# Editing a nanobody against a bacterial isochorismatase

The target is a bacterial isochorismatase (enterobactin siderophore), possibly just one domain of it.

Target sequence: MSEIPGTKEELRALIAEKLEIDPGEIADDDDLIEWGLNSVTTMGLAGRWRRAGLDVDAKTLVRNVTVNGWWALLAAA

Starting nanobody, numbered sequentially along the chain: QVQLQESGGGLVQAGGSLRLSCTASGRTFNIEATGWFRQAPGKDREFVAAISSSGGSTDNAGSVKGRFTISRDNAKNTVYLQMNSLKPEDTAVYYCAASRWPFMDDEEFYAYWGQGTQVTVSS

The predicted pose of the binder on its target:
């Protein structure tokens, strides 16, 4: 069971699941806060990914809260 | 959008006290922290104090620790800064600010700002 999305499509699906919307509704550069993403969910994902070995902290995640912005961080790690 | 309105600033003698208020209105459901920053003439704006939306967590700058107390009244959507033992170096424009994130002392993450209220401490 991979805790860290391995593709942008997996990341979008995870975000859509947390937001309880269809993944197809989220464009790559949509501001996820406008979709209702909150700090509890964001901090939870950051902590989960860090425990799985990702070297990305919560402040880095919140600087660009989009599918593209987060995928760039995950792919680079 | 979130609107923040400060009140309670003014002129006070050194050693005196003031209480600042910050009332939030608008779409406040995503606010995680509310705090105060200040800017003295010719200086960068600096963190003073912040409180979480639950009221369970506070943070104070070292320079005001023990003298300033931050609190909140959730029924009034208002955050208070009680400033005691005021010194001339506390003279500044005080800004209320609100963040959608729990990074209480980090100005970068505060998205909403009031217009500021002047506090002047004379000796």
């Amino acid at each position: 069971m991979s805790e860290i999305p391995g593709t942008k499509e997996e990341l979008r699906a995870l975000i859509a699941e947390k937001l309880e919307i269809d993944p197809g509704e989220i464009a790559d550069d949509d501001d996820l806060i406008e979709w209702g993403l909150n700090s509890v969910t964001t901090m939870g994902l950051a902590g989960r990914w860090r425990r799985a070995g990702l070297d990305v902290d919560a402040k880095t995640l919140v600087r660009n809260v989009t599918v593209n912005g987060w995928w760039a961080l995950l792919a680079a790690a | 959008q979130v609107q923040l309105q400060e009140s309670g600033g003014g002129l006070v003698q050194a050693g005196g006290s003031l209480r600042l208020s910050c009332t939030a209105s608008g779409r406040t459901f995503n606010i995680e922290a509310t705090g105060w920053f200040r800017q003295a003439p010719g200086k960068d704006r600096e963190f003073v104090a912040a409180i979480s939306s639950s009221g369970g967590s506070t943070d104070n700058a070292g320079s005001v620790k023990g003298r300033f107390t931050i609190s909140r009244d959730n029924a009034k959507n208002t955050v208070y800064l009680q400033m005691n033992s005021l010194k001339p170096e506390d003279t500044a424009v005080y800004y209320c600010a609100a963040s959608r994130w729990p990074f209480m002392d980090d100005e970068e993450f505060y998205a909403y700002w009031g217009q500021g209220t002047q506090v002047t401490v004379s000796s």

All structures here are computed, and each edit's effect on binding is likewise predicted rather than measured.

## E32S + F109D

What happens when the binder takes a serine in CDR1 and an aspartate in CDR3?

Predicted binding is greatly reduced. In the starting design, binder E32 hydrogen-bonds to target S39, and F109 lies against target K59, V62 and R63. The variant cannot be placed reliably. Aspartate might seem suited to the basic neighbors, but it is probably a poor cover for their hydrocarbon stems and for V62.

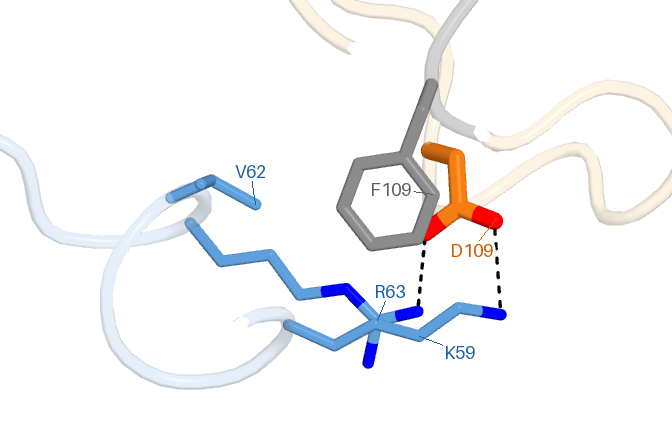
F109D near target K59, V62 and R63, with the old side chain gray, the new one orange and target residues blue. Dashes in these pictures mark polar contacts in a single prediction; a bond that most other predictions lack is treated as absent in the text.

## E32V + D106L

How does the starting design fare with two acids turned hydrophobic?

It underperforms in silico, and its position on the target becomes uncertain. Valine cannot make E32's side-chain hydrogen bond to target S39, nor can leucine keep the salt bridge from D106, in CDR3, to target K59. Either loss could be responsible.

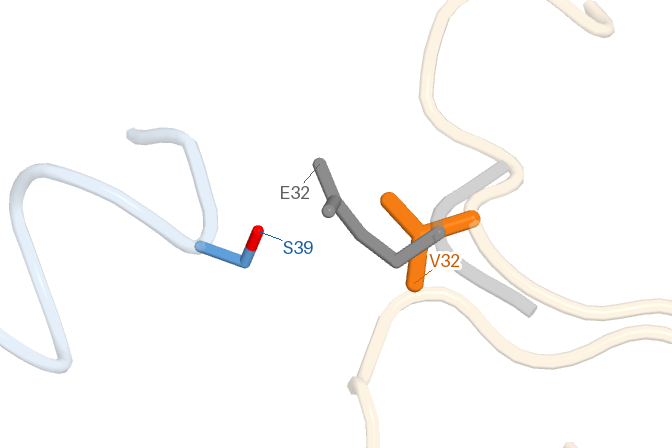
E32V beside target S39.

## D106G + E108H

What follows from replacing two CDR3 acids with glycine and histidine?

The pair is predicted to be very harmful. Binder D106 and E108 form salt bridges with K59 and R63 on a target helix. Without them no dependable complex emerges, suggesting that this basic patch favors negative partners.

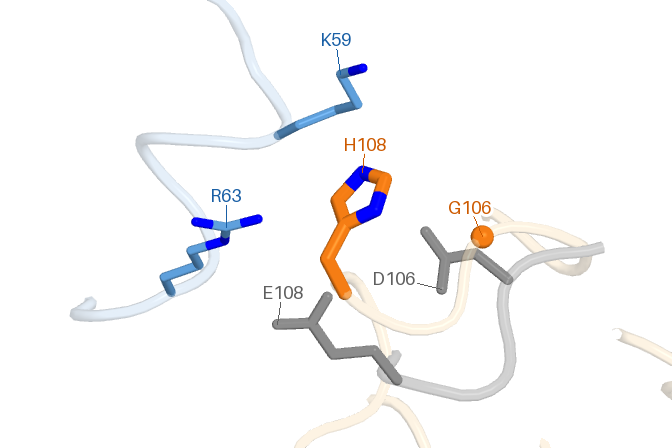
D106G and E108H with target K59 and R63.

## N30H

What does a lone histidine substitution in CDR1 do?

Predicted binding is essentially unchanged. Binder N30 has no lasting contact, whereas histidine reaches target I33. An added contact need not bring a gain, and the starting sequence remains the working design.

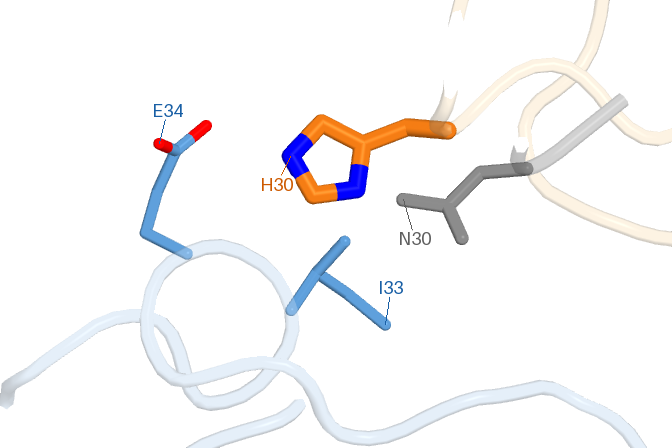
N30H near target I33 and E34.

## R100G + W101Q + E108P + F109D

How does CDR3 respond to these four substitutions?

The variant is far less likely to bind, by the model, and has no trustworthy placement. Binder R100 rests on target I33, while W101 spans I33, S39, T42, M43, V62 and V65. The edits remove that tryptophan, F109's ring and E108's charge, and glycine and proline may also reshape the loop. No single cause can be picked out.

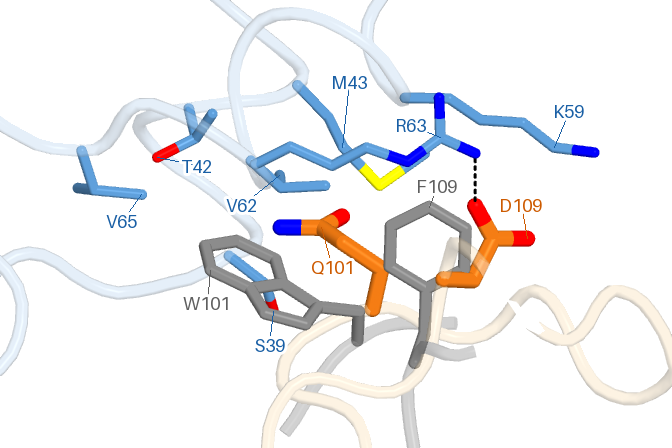
W101Q and F109D with target residues including S39, M43, V62 and R63.

## E32S + P102V

What if serine in CDR1 is paired with valine in CDR3?

Predicted binding is reduced. The short serine only grazes target S39, without E32's hydrogen bond. Binder P102 rests against target M43, but valine finds no consistent partner, so both positions lose contact.

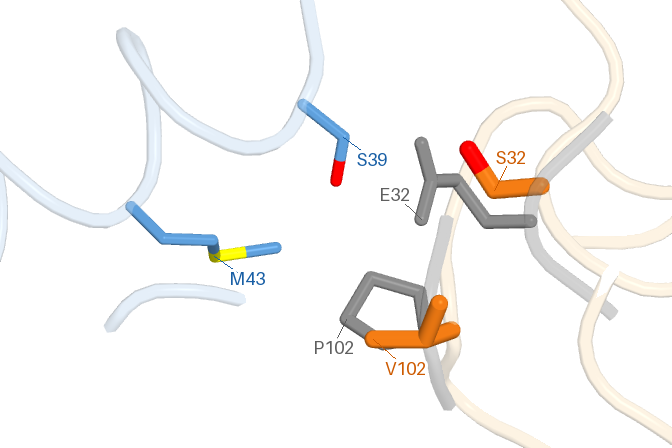
E32S and P102V with target S39 and M43.

## N30H + P102L

How does histidine at 30 fare alongside leucine at 102?

This pair outperforms the starting sequence in silico and becomes the working design. Binder H30 meets target I33 and E34. L102 trades proline's M43 contact for one with target S39, adding a backbone hydrogen bond there. Elsewhere, binder E32 gains a hydrogen bond to the S39 backbone, and W101 leaves target T42 and M43 while gaining N38.

Since N30H alone was neutral, P102L probably matters, alone or in partnership. Replacing proline frees a backbone NH and may let the loop settle differently.

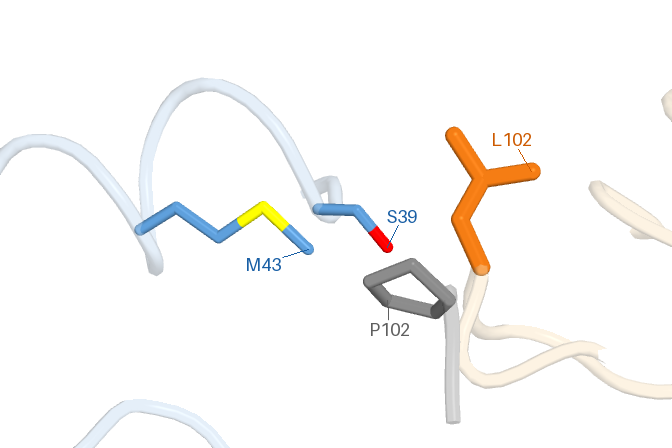
P102L with target S39 and M43.

## R27D + H30Y + E32F + R100Y

What comes of one charge reversal and three new aromatic side chains?

The working design far outperforms this variant in silico. In that design, binder R27, in CDR1, forms a salt bridge with target E34, and R100 forms one with target D31. H30 touches I33 and E34, and E32 hydrogen-bonds to S39. The variant has no reliable placement, plausibly because D27 repels E34 or phenylalanine cannot replace E32's hydrogen bonds.

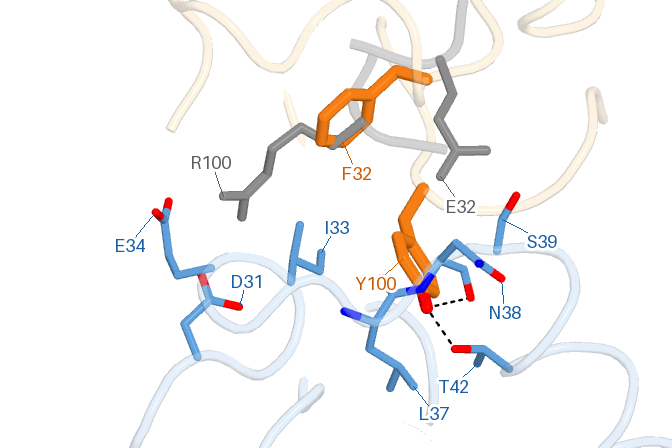
R100Y and E32F with target residues including D31, I33, N38 and S39.

## F109L

How does leucine compare with phenylalanine at this CDR3 position?

The edit is predicted to be harmful. Binder F109 covers target K59, V62 and R63, while leucine keeps only V62. Hydrophobicity alone seems insufficient: the broad ring probably helps by also reaching the lysine and arginine.

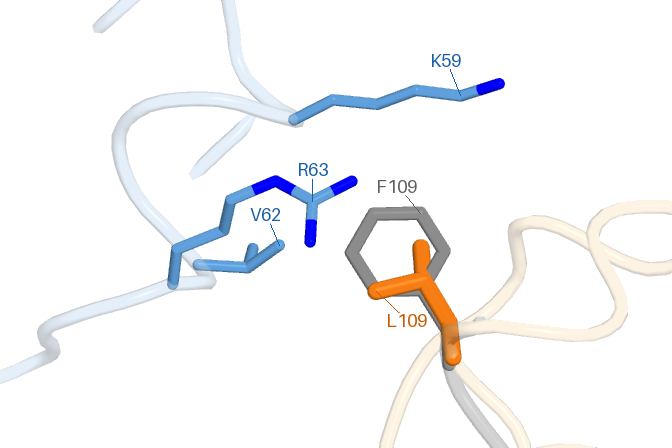
F109L against target K59, V62 and R63.

## R100H

What happens when this CDR3 arginine becomes histidine?

Predicted binding is improved, and the edit joins the working design. Histidine keeps the contact with target I33 but gives up the salt bridge to target D31. The contacts do not explain the gain, though a compact, mostly neutral ring may sit more comfortably beside isoleucine.

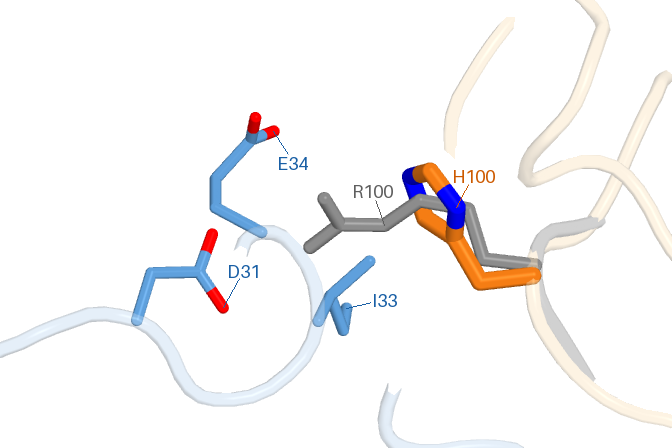
R100H near target D31, I33 and E34.

## H100W + W101F + D106N + E108I

How does the binder take two ring swaps and two neutralized acids in CDR3?

It underperforms badly in silico, with no dependable arrangement on the target. Binder W101 now spans target I33, L37, N38, S39, V62 and V65, which phenylalanine may be too small to cover. Tryptophan at 100 could crowd I33, and the charges pairing with K59 and R63 are gone. These effects cannot be separated.

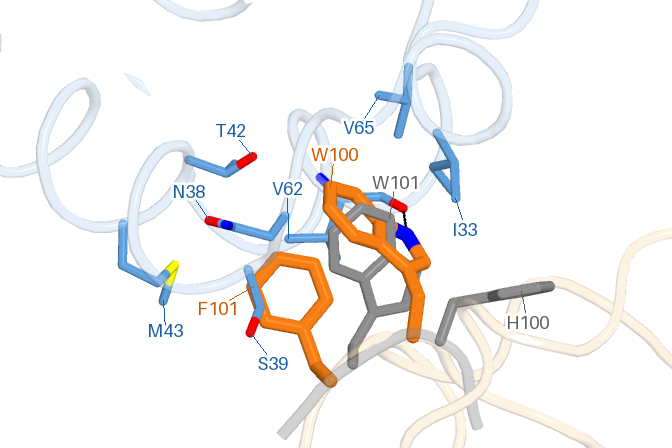
W101F and H100W with target residues including I33, S39, V62 and V65.

## D106W + F109L

What results when leucine at 109 is joined by tryptophan at 106?

Predicted binding is sharply reduced. Binder W106 leans on target K59 without a salt bridge, L109 again reaches only V62, and W101 loses target L37. F109L alone cost less in an earlier working design, so D106W probably adds to the damage.

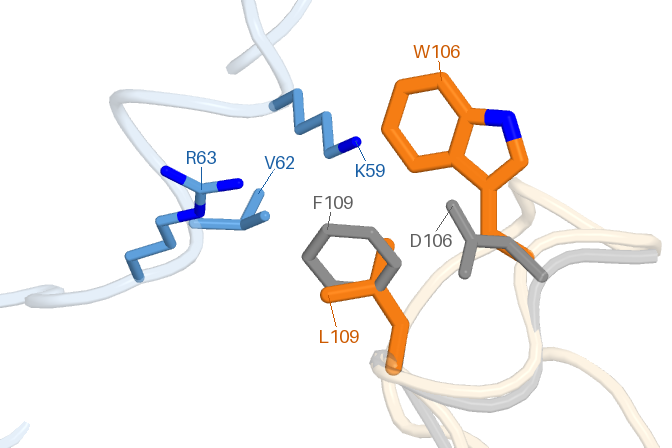
F109L and D106W with target K59, V62 and R63.

## F103Y + F109E

What if two CDR3 phenylalanines become tyrosine and glutamate?

By the model, binding is much less likely, and the variant's placement is unresolved. Binder F103 nestles among target M43, A58, K59 and V62, a largely nonpolar site that may not suit a hydroxyl. Glutamate at 109 offers charge but removes the ring over V62.

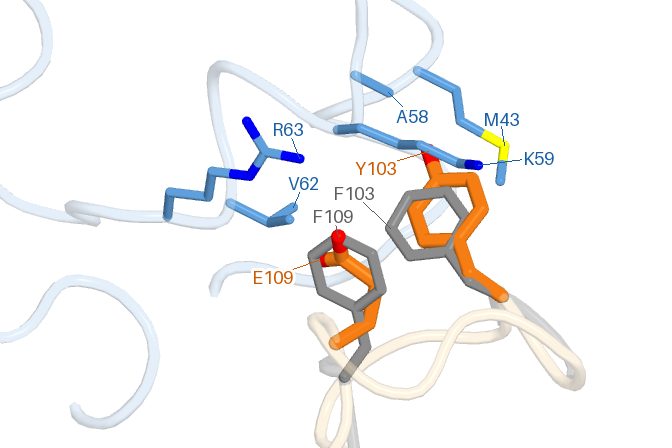
F103Y and F109E with target M43, A58, K59, V62 and R63.

## F29Q + I31V + M104L + A111K

What do two edits in CDR1 and two in CDR3 do together?

The set is predicted to be helpful, and all four enter the working design. None of these binder positions holds a steady target contact before or after, so contacts leave the gain unexplained. Loop shape may be involved, but no individual edit can be credited.

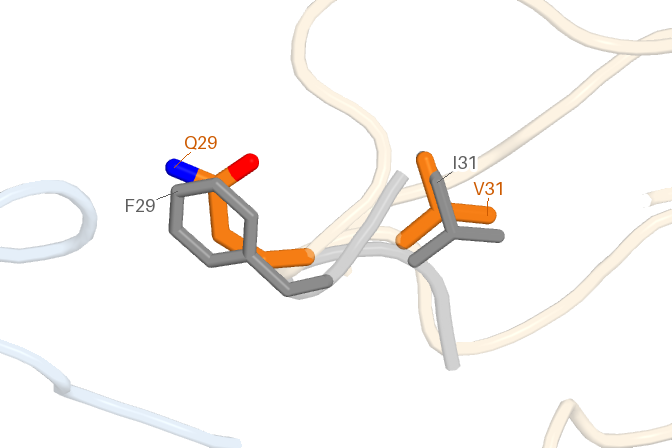
F29Q and I31V, with no target residue close enough to be drawn.

## F103Y + F109N

How does tyrosine at 103 fare with an uncharged asparagine at 109?

The combination is predicted to be very harmful and yields no reliable complex. Both edits add polarity where binder phenylalanines meet target V62 and its neighbors. With asparagine faring like glutamate, negative charge is unlikely to be the whole problem. F103Y is common to both trials, so its share stays unknown.

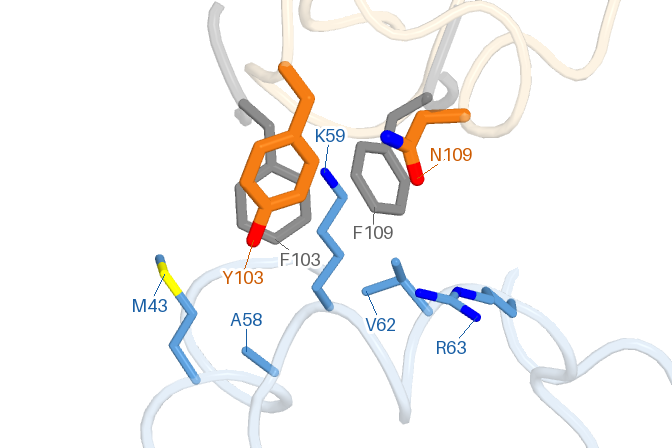
F103Y and F109N with target M43, A58, K59, V62 and R63.

## L102K

What is the effect of lysine in place of this CDR3 leucine?

The variant underperforms the working design in silico. Binder K102 retains both the contact and the backbone hydrogen bond with target S39, so the contacts give no reason for the drop. Perhaps a charge with no acidic partner is costly here.

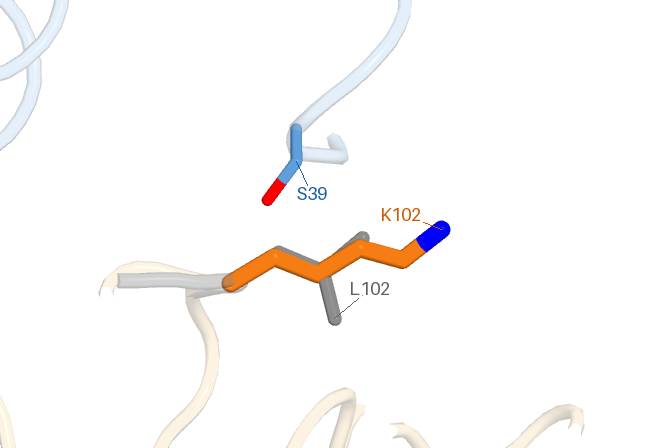
L102K beside target S39.

## Q29R + H30N + H100R + K111A

What happens when three positions revert to their starting residues and 29 becomes arginine?

Predicted binding is greatly reduced. Binder N30 touches target I33 but lacks the hydrogen bond H30 now makes to its backbone. R100 stays on I33 and regains the salt bridge to target D31, while positions 29 and 111 still have no steady contact. The result fits the earlier preference for H100, although the blame cannot be apportioned.

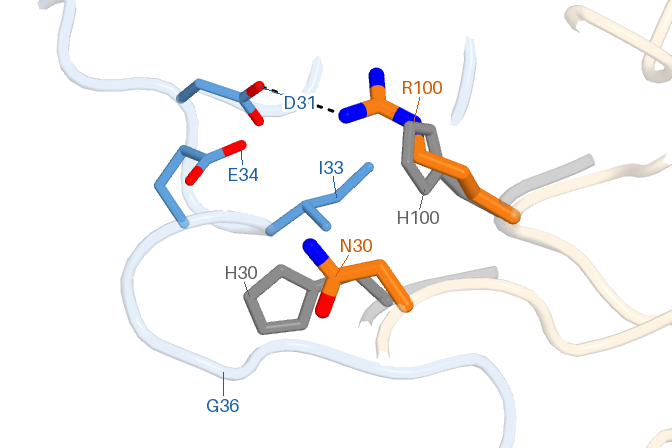
H30N and H100R with target D31, I33, E34 and G36.

## W101H + F109N

How does CDR3 fare with histidine at 101 and asparagine at 109?

It leaves the binder far less likely to bind, by the model, with no dependable placement. Binder W101 bridges target I33 and V62, and F109 covers V62 and its basic neighbors. Smaller, more polar replacements probably leave that nonpolar surface poorly covered.

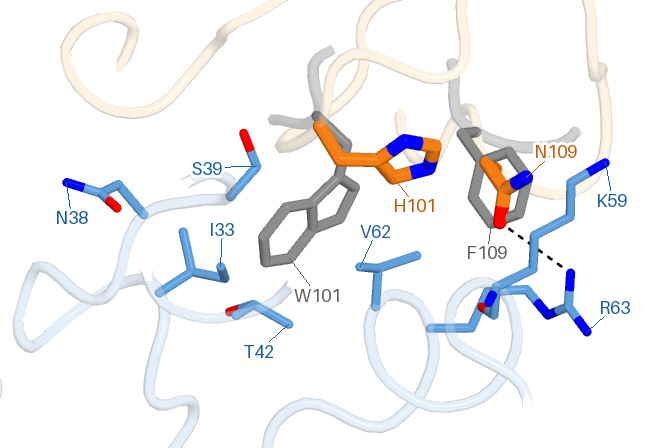
W101H and F109N with target residues including I33, S39, V62 and R63.

## F29Q + N30H + I31V + R100H + P102L + M104L + A111K

The best design overall carries these seven edits. It far outperforms the start in silico, and its interface is predicted with confidence.

Final sequence: QVQLQESGGGLVQAGGSLRLSCTASGRTQHVEATGWFRQAPGKDREFVAAISSSGGSTDNAGSVKGRFTISRDNAKNTVYLQMNSLKPEDTAVYYCAASHWLFLDDEEFYKYWGQGTQVTVSS

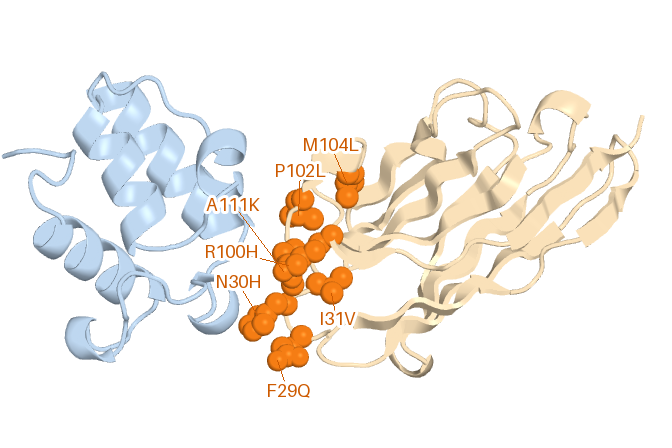
The whole final complex, with the target pale blue, the binder pale orange and side chains that differ from the start as orange spheres.

## What this target wants from a binder

The predictions favor an aromatic core in CDR3: W101 stretching from target I33 to V62 and V65, F103 against M43, A58, K59 and V62, and F109 across K59, V62 and R63. The clearest evidence is for F109, the only one of these edited alone.

Around that core, they favor acids at binder 106 and 108 for target K59 and R63, arginine at 27 for target E34, and glutamate at 32 for target S39, though these were changed only in combinations. Histidines at binder 30 and 100 suit target I33, with firmer support for H100, and leucine is preferred at 102 beside S39. The edits at 29, 31, 104 and 111 are supported only as a set.

The predictions argue against shrinking the core rings or making them polar, removing the acids facing K59 and R63, placing lysine at 102, or keeping arginine at 100 merely for its salt bridge.